Picture a phenylalanine that sits on a β-strand and offers its broad, greasy ring to anything that comes near. It belongs to our target, an HU family DNA-binding protein from a candidate division KSB1 bacterium. HU proteins bind and help organize bacterial DNA. Everything I say about structure or binding today comes out of computed prediction; nobody has measured any of it.

Here is the target: MTTTELTKTLSQRMQVSQREARELLRLLCDTITRSLTHKETVIVRGFGSFGIRRRAARKSYNPAARRHMLLPPKDVLFFRPAERLKQLMAKRSKRS

And here is the 63-residue binder we begin with: MNPIEGVAALAARGIMLNLFEDLAKESGDPELIREAEDAMEEQMEITVDWVEKVQAEQEKEDQ

That phenylalanine is the target's F47. Around it lie more greasy residues, F50, L77 and F79 on strands and L28, I32 and L36 on helices, with arginines such as R45, R84 and R92 nearby. The binder is two helices. In the starting model, M40, Q43, M44 and T47 of its second helix all rest against F47, while its first helix covers the target's helices. Each trial is compared with the reference, the best design so far.

Trial 1 combines the substitutions A8→K and A11→G, both on the binder's first helix. A8 lies against the target's I32 and T33, A11 against I32 and F50. If the binder undergoes this pair of changes, its complex with the target is predicted to form about as readily, so the reference stays. K8 and G11 keep only light contacts. The binder's V7 reaches I52 but lets go of L77. Alanine is small, so perhaps little surface is lost.

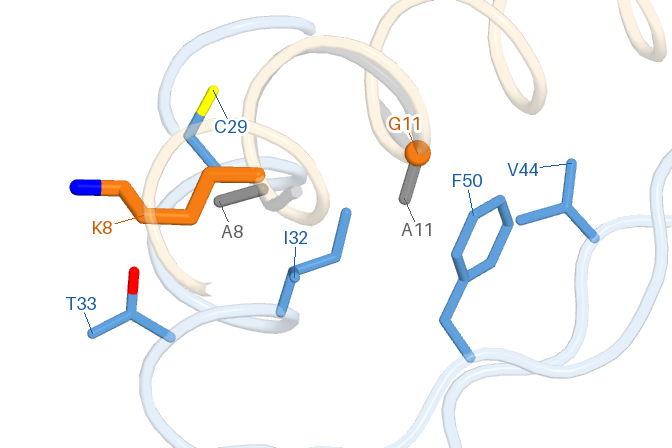
The substitutions A8→K and A11→G near the target's I32, T33 and F50, with the old side chains gray, the new ones orange and the target's residues blue. In every panel, a dashed line is a polar contact in that particular model; the description keeps to bonds found in a majority of the models.

Trial 2 brings A12→M and N18→R, again on the first helix. A12 nestles against the target's L28 and C29; N18 hydrogen-bonds to R45 through both its backbone and its side chain. In terms of binding the target, this pair presumably makes the binder inferior to the running best, and it is dropped. M12 now meets L25 and L28, and R18 keeps only the side-chain bond to R45's backbone. The binder's D22 also loses its salt bridge with R45. Placing one positive charge beside another may be part of the problem, though the larger M12 could matter too.

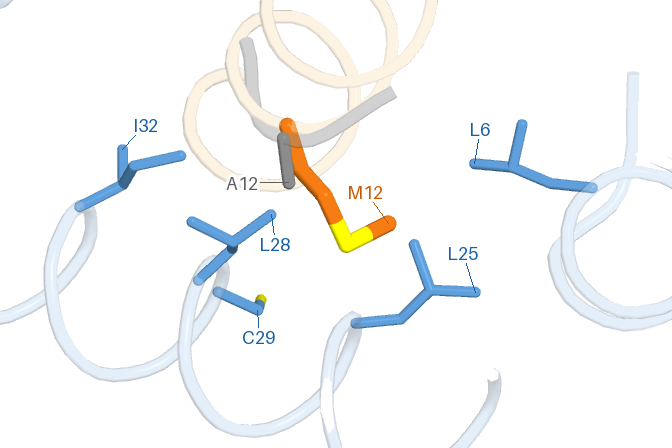
The substitution A12→M beside the target's L25, L28 and C29.

Trial 3 takes one residue from each helix: E21→Y and T47→S. E21 forms a salt bridge with the target's R84, and T47 touches F47 and F50. Basically, the prediction has this pair pushing binding nowhere, and the reference holds. Y21 still lies against R84, without the charge pairing, and S47 touches F47 and F79. Contact with R84 survives in another form, which may be why so little changes.

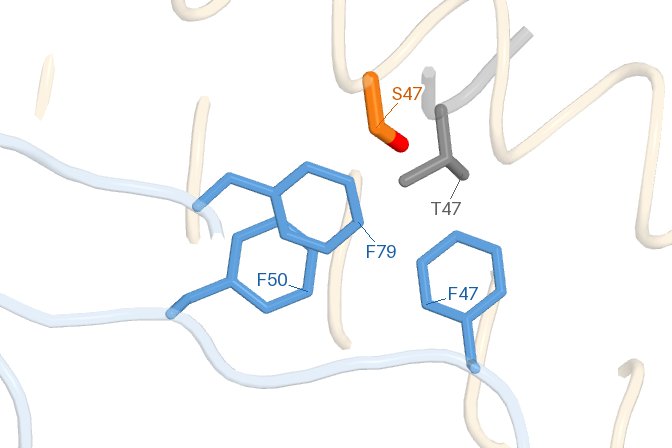
The substitution T47→S among the target's F47, F50 and F79.

Trial 4 has three substitutions: A8→K, A11→W and, on the second helix, E52→L. The two alanines have the contacts we met in trial 1, and E52 only grazes the target's M89. The variant is predicted to engage the target less strongly than the running best does, so it goes no further. W11 spreads over V44, F50 and F79, K8 gains a hydrogen bond to T33, and L52 covers M89 and R92. Yet the binder's I4 loses T33 and L36, and V7 loses L36. My guess is that tryptophan is too bulky here, but the three changes came together.

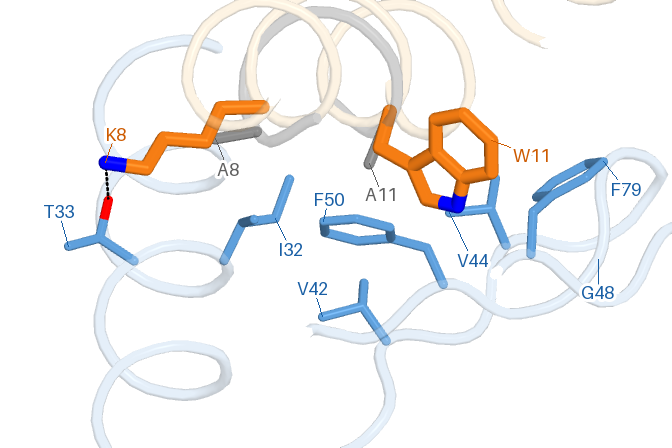
The substitutions A11→W and A8→K around the target's I32, T33, V44, F50 and F79.

Trial 5 carries R13→Y, E21→A and E45→G. R13's side chain hydrogen-bonds to the backbone of the target's M1 and lies on L6; E21 pairs with R84; E45 rests on R92. If the binder undergoes these changes, its complex with the target should, by prediction, form about as readily. The reference remains. Y13 reaches T2, T3, L6 and L25 and hydrogen-bonds to T3, while A21 touches nothing steadily and G45 merely brushes L88. The large aromatic ring may be making up for what the other two positions give away.

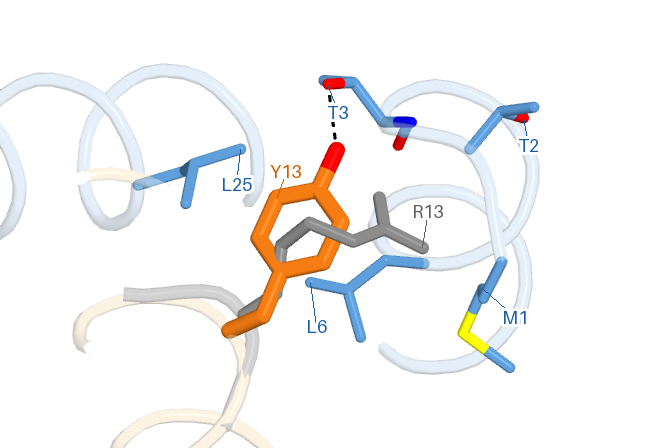
The substitution R13→Y close to the target's M1, T2, T3, L6 and L25.

Trial 6 puts together A11→E, E35→Q and E52→K. A11 sits on the target's I32 and F50, E35 forms a salt bridge with R13 of the target, and E52 has only a faint touch on M89. In terms of binding the target, this trio presumably makes the binder far inferior to the running best, and it is set aside. The model no longer settles on a placement, so there are no new contacts to read. A charge at position 11, facing greasy residues, is a plausible culprit, but not an isolated one.

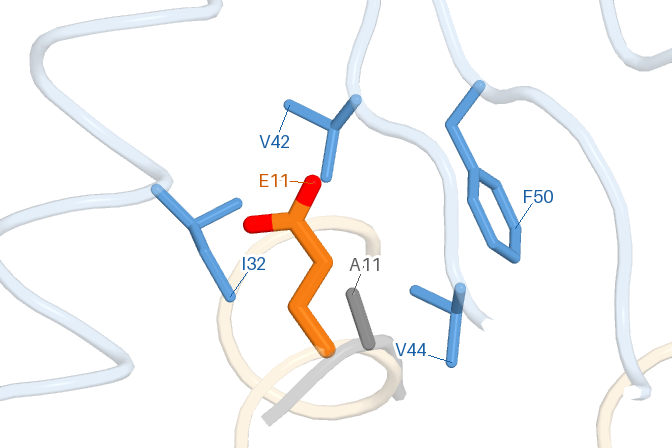
The substitution A11→E, laid onto the earlier design's pose, near the target's I32, V44 and F50.

Trial 7 joins A8→W, M44→L and E61→W. A8 covers the target's I32 and T33; M44 is a busy residue, touching G46, F47, R84, L85 and L88; E61 pairs with K74. Basically, this set is predicted to push binding sharply downward, and the reference stands. Again the prediction finds no trustworthy pose. Tryptophan is far larger than alanine, so crowding at position 8 is one possible reason; M44→L may share the blame.

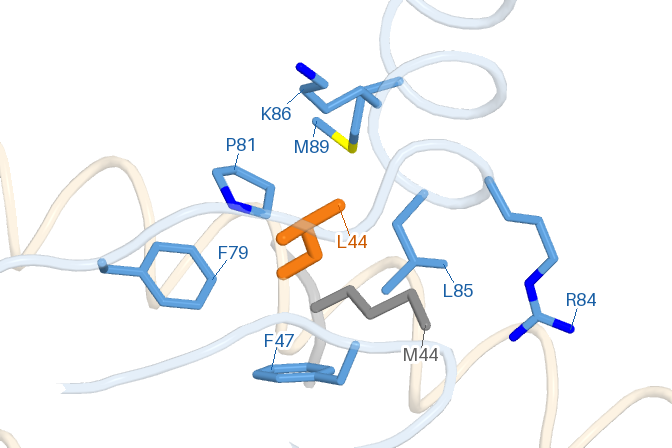
The substitution M44→L near the target's F47, R84, L85 and M89.

Trial 8 has M16→I, A39→W and E61→W. M16 reaches the target's L6, L10, L24, L25 and L28, A39 lightly meets M1, and E61 holds its salt bridge with K74. This variant is predicted to engage the target about as strongly as the running best does, and it isn't carried forward. I16 keeps only L6 and L28, while W39 settles against M1 and W61 just grazes K74. The new greasy contact at M1 may offset the losses.

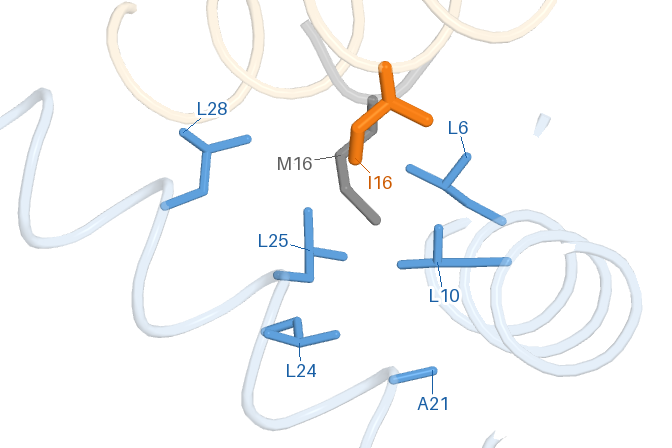
The substitution M16→I among the target's L6, L10, L24, L25 and L28.

Trial 9 changes V7→T and L19→I on the first helix. V7 touches the target's L36, F50 and L77; L19 has slight contact with L24. If the binder undergoes both changes, its complex with the target is predicted to form more readily, so this variant becomes the reference. T7 keeps L36 and F50 but drops L77, and I19 lightly touches L10 and M14 instead of L24. These contacts don't explain the gain.

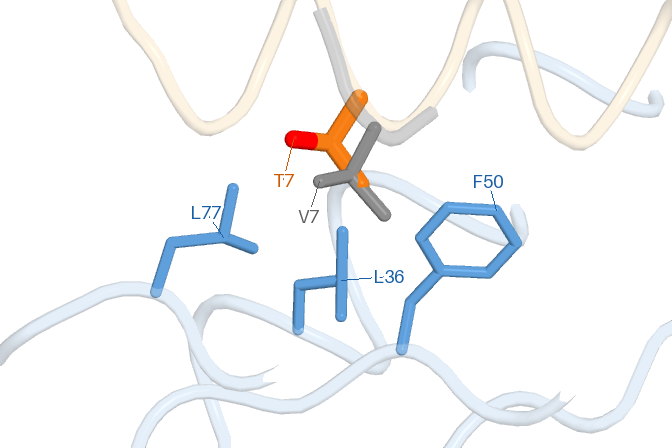
The substitution V7→T facing the target's L36, F50 and L77.

Trial 10 builds on that with P3→I, T7→V and E35→Q. In the new reference, P3 and E35 have no steady contact with the target, and T7 lies on L36 and F50. In terms of binding the target, the trio presumably makes the binder superior to the running best, and it is now the reference. I3 lands on I52 and L77, V7 holds the same two contacts as T7, and Q35 still touches nothing steadily. The extra greasy surface from I3 is the likeliest help, though no trial tests it alone.

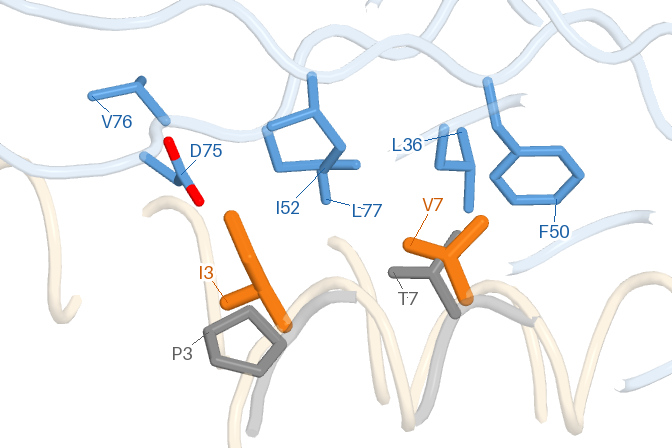
The substitutions T7→V and P3→I near the target's L36, F50, I52 and L77.

Trial 11 turns to the second helix with Q35→V, V54→N and Q58→H. Q35 is idle, V54 rests on the target's L77, and Q58 touches V76 and L77 while its side chain hydrogen-bonds to L77's backbone. Basically, the set is predicted to push binding downward, and the reference is kept. N54 barely reaches L77, and H58 swaps L77 for K74. Polar asparagine suits greasy L77 poorly, which may account for some of the loss.

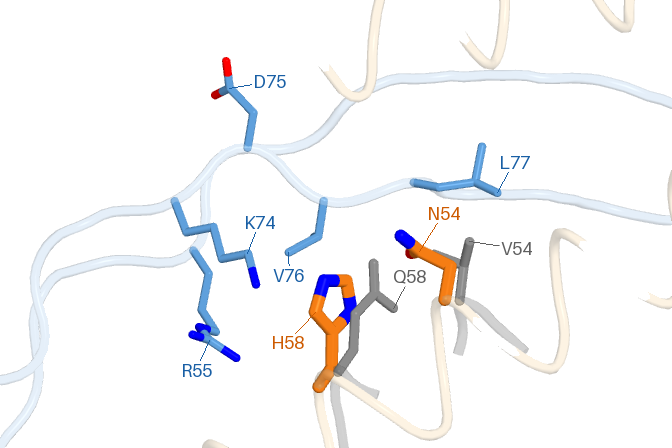
The substitutions Q58→H and V54→N by the target's K74, V76 and L77.

Trial 12 pairs R13→E with E61→L. R13 still bonds to M1's backbone and lies on L6, and E61 still pairs with K74. The variant is predicted to engage the target less strongly than the running best does, so it is discarded. E13 makes only faint contact with T3, L6 and L25, and L61 hardly meets K74. Both swaps abandon a charged interaction, a likely cost that can't be divided between them.

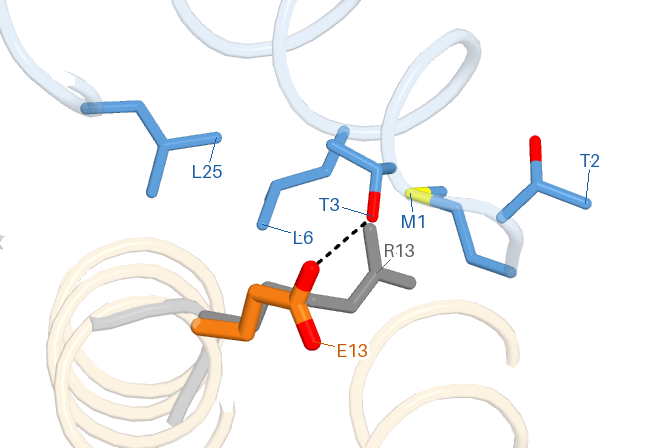
The substitution R13→E near the target's M1, T3, L6 and L25.

Trial 13 combines A12→E, N18→P and E45→V. A12 sits on the target's L28 and C29, N18 hydrogen-bonds to R45, and E45 skims L88 and R92. If the binder undergoes all three, its complex with the target is predicted to form far less readily, and the reference doesn't move. No reliable pose emerges. Glutamate puts a charge among greasy neighbors, and proline tends to disrupt helices; either could be responsible.

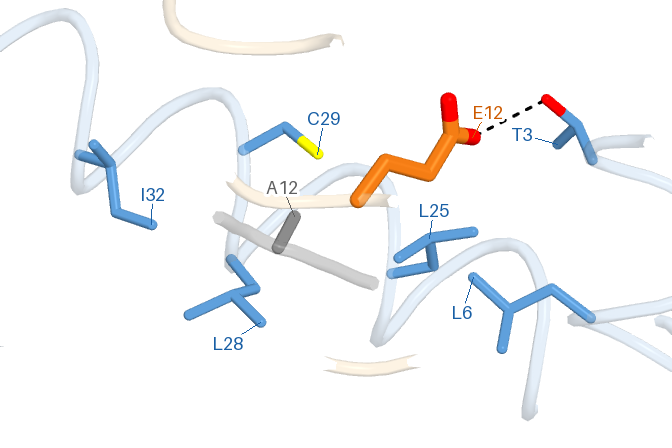
The substitution A12→E near the target's L25, L28, C29 and I32.

Trial 14 returns to two familiar positions with R13→N and E61→Y. The old contacts are those of trial 12: M1 and L6 for R13, K74 for E61. In terms of binding the target, this pair presumably makes the binder inferior to the running best, and it is left behind. N13 keeps L6 but not the bond to M1, while Y61 lies on K74 without a salt bridge. Asparagine's shorter side chain may be part of the reason.

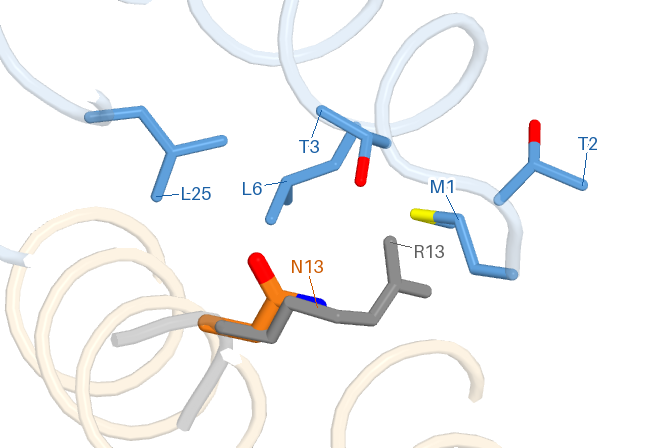
The substitution R13→N beside the target's M1, T3 and L6.

Trial 15 has I3→V and M44→Y. I3 covers the target's I52 and L77, and M44 spans G46, F47, R84, L85 and L88. Basically, the pair is predicted to push binding downward, and the reference survives. V3 loses I52, and Y44 loses G46 and L88. The binder's E41 picks up a salt bridge with R84 just as E21 loses its own. Valine is smaller than isoleucine, so lost greasy contact may contribute at position 3, as may the poorer reach at 44.

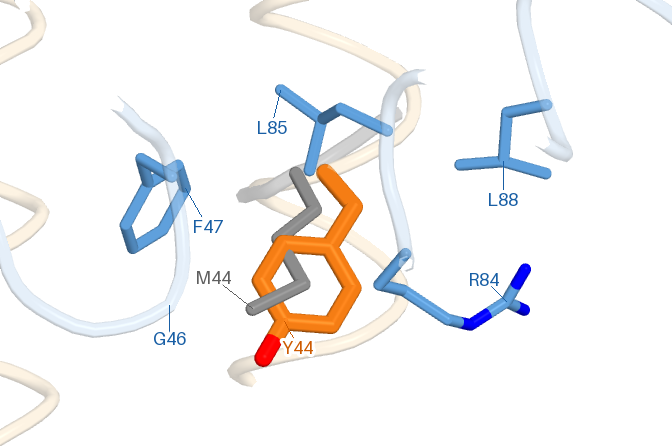
The substitution M44→Y against the target's G46, F47, R84, L85 and L88.

Trial 16 makes the substitutions D22→Q, E45→Y and V48→L. D22 forms a salt bridge with the target's R45, E45 brushes L88 and R92, and V48 lies on L85 and M89. This variant is predicted to engage the target about as strongly as the running best does, so the reference is unchanged. Q22 has no steady contact, Y45 now rests firmly on L88 and R92, and L48 keeps both of V48's partners. The aromatic contact at 45 may balance the lost charge pair at 22.

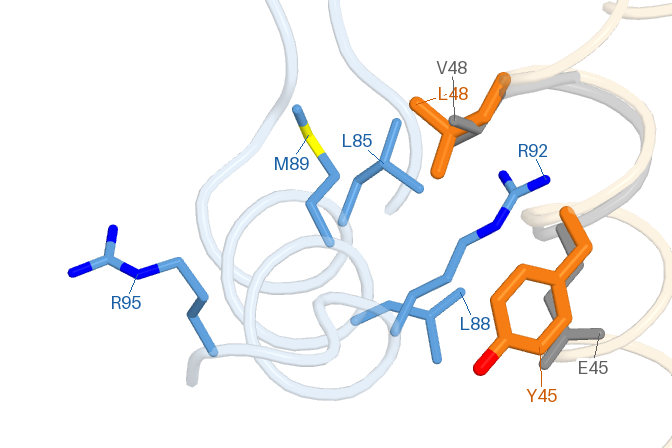
The substitutions V48→L and E45→Y near the target's L85, L88, M89 and R92.

So the overall best is the design from trial 10, predicted to bind far better than the start. It differs from the starting binder by P3→I, L19→I and E35→Q: MNIIEGVAALAARGIMLNIFEDLAKESGDPELIRQAEDAMEEQMEITVDWVEKVQAEQEKEDQ

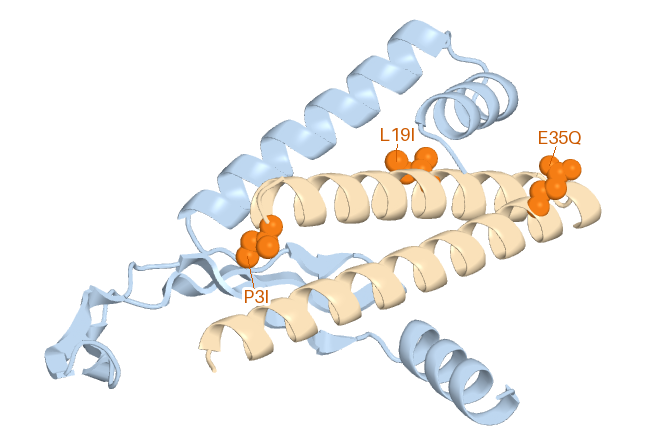
The whole final complex, with the target pale blue, the binder pale orange and the side chains that differ from the start shown as orange spheres.

What does this target want from a binder, then? The predictions favor a first helix with a greasy residue at 3, where isoleucine covers I52 and L77, and small residues at 8, 11 and 12, against I32, T33, F50, L28 and C29. Glycine at 11 and lysine at 8 are tolerated together; tryptophan at 8 or 11, and glutamate at 11 or 12, appear only in losing sets. Position 7 accepts valine or threonine, and 16 accepts methionine or isoleucine.

At 13, arginine or tyrosine looks suitable for the patch around M1 and L6, while glutamate and asparagine look poor, although E61 changed alongside both. N18 seems worth keeping for R45, since arginine and proline there both come with losses. On the second helix, methionine at 44 serves F47 and its neighbors, and neither leucine nor tyrosine replaces it in a successful set. Valine at 54 and glutamine at 58 suit L77, and valine or leucine works at 48. The salt bridges from E21 and D22 look more replaceable, as each is lost in a trial that holds level. Above all, avoid putting charge or excess bulk where the first helix meets the greasy surface, and remember that most of these lessons come from changes made together.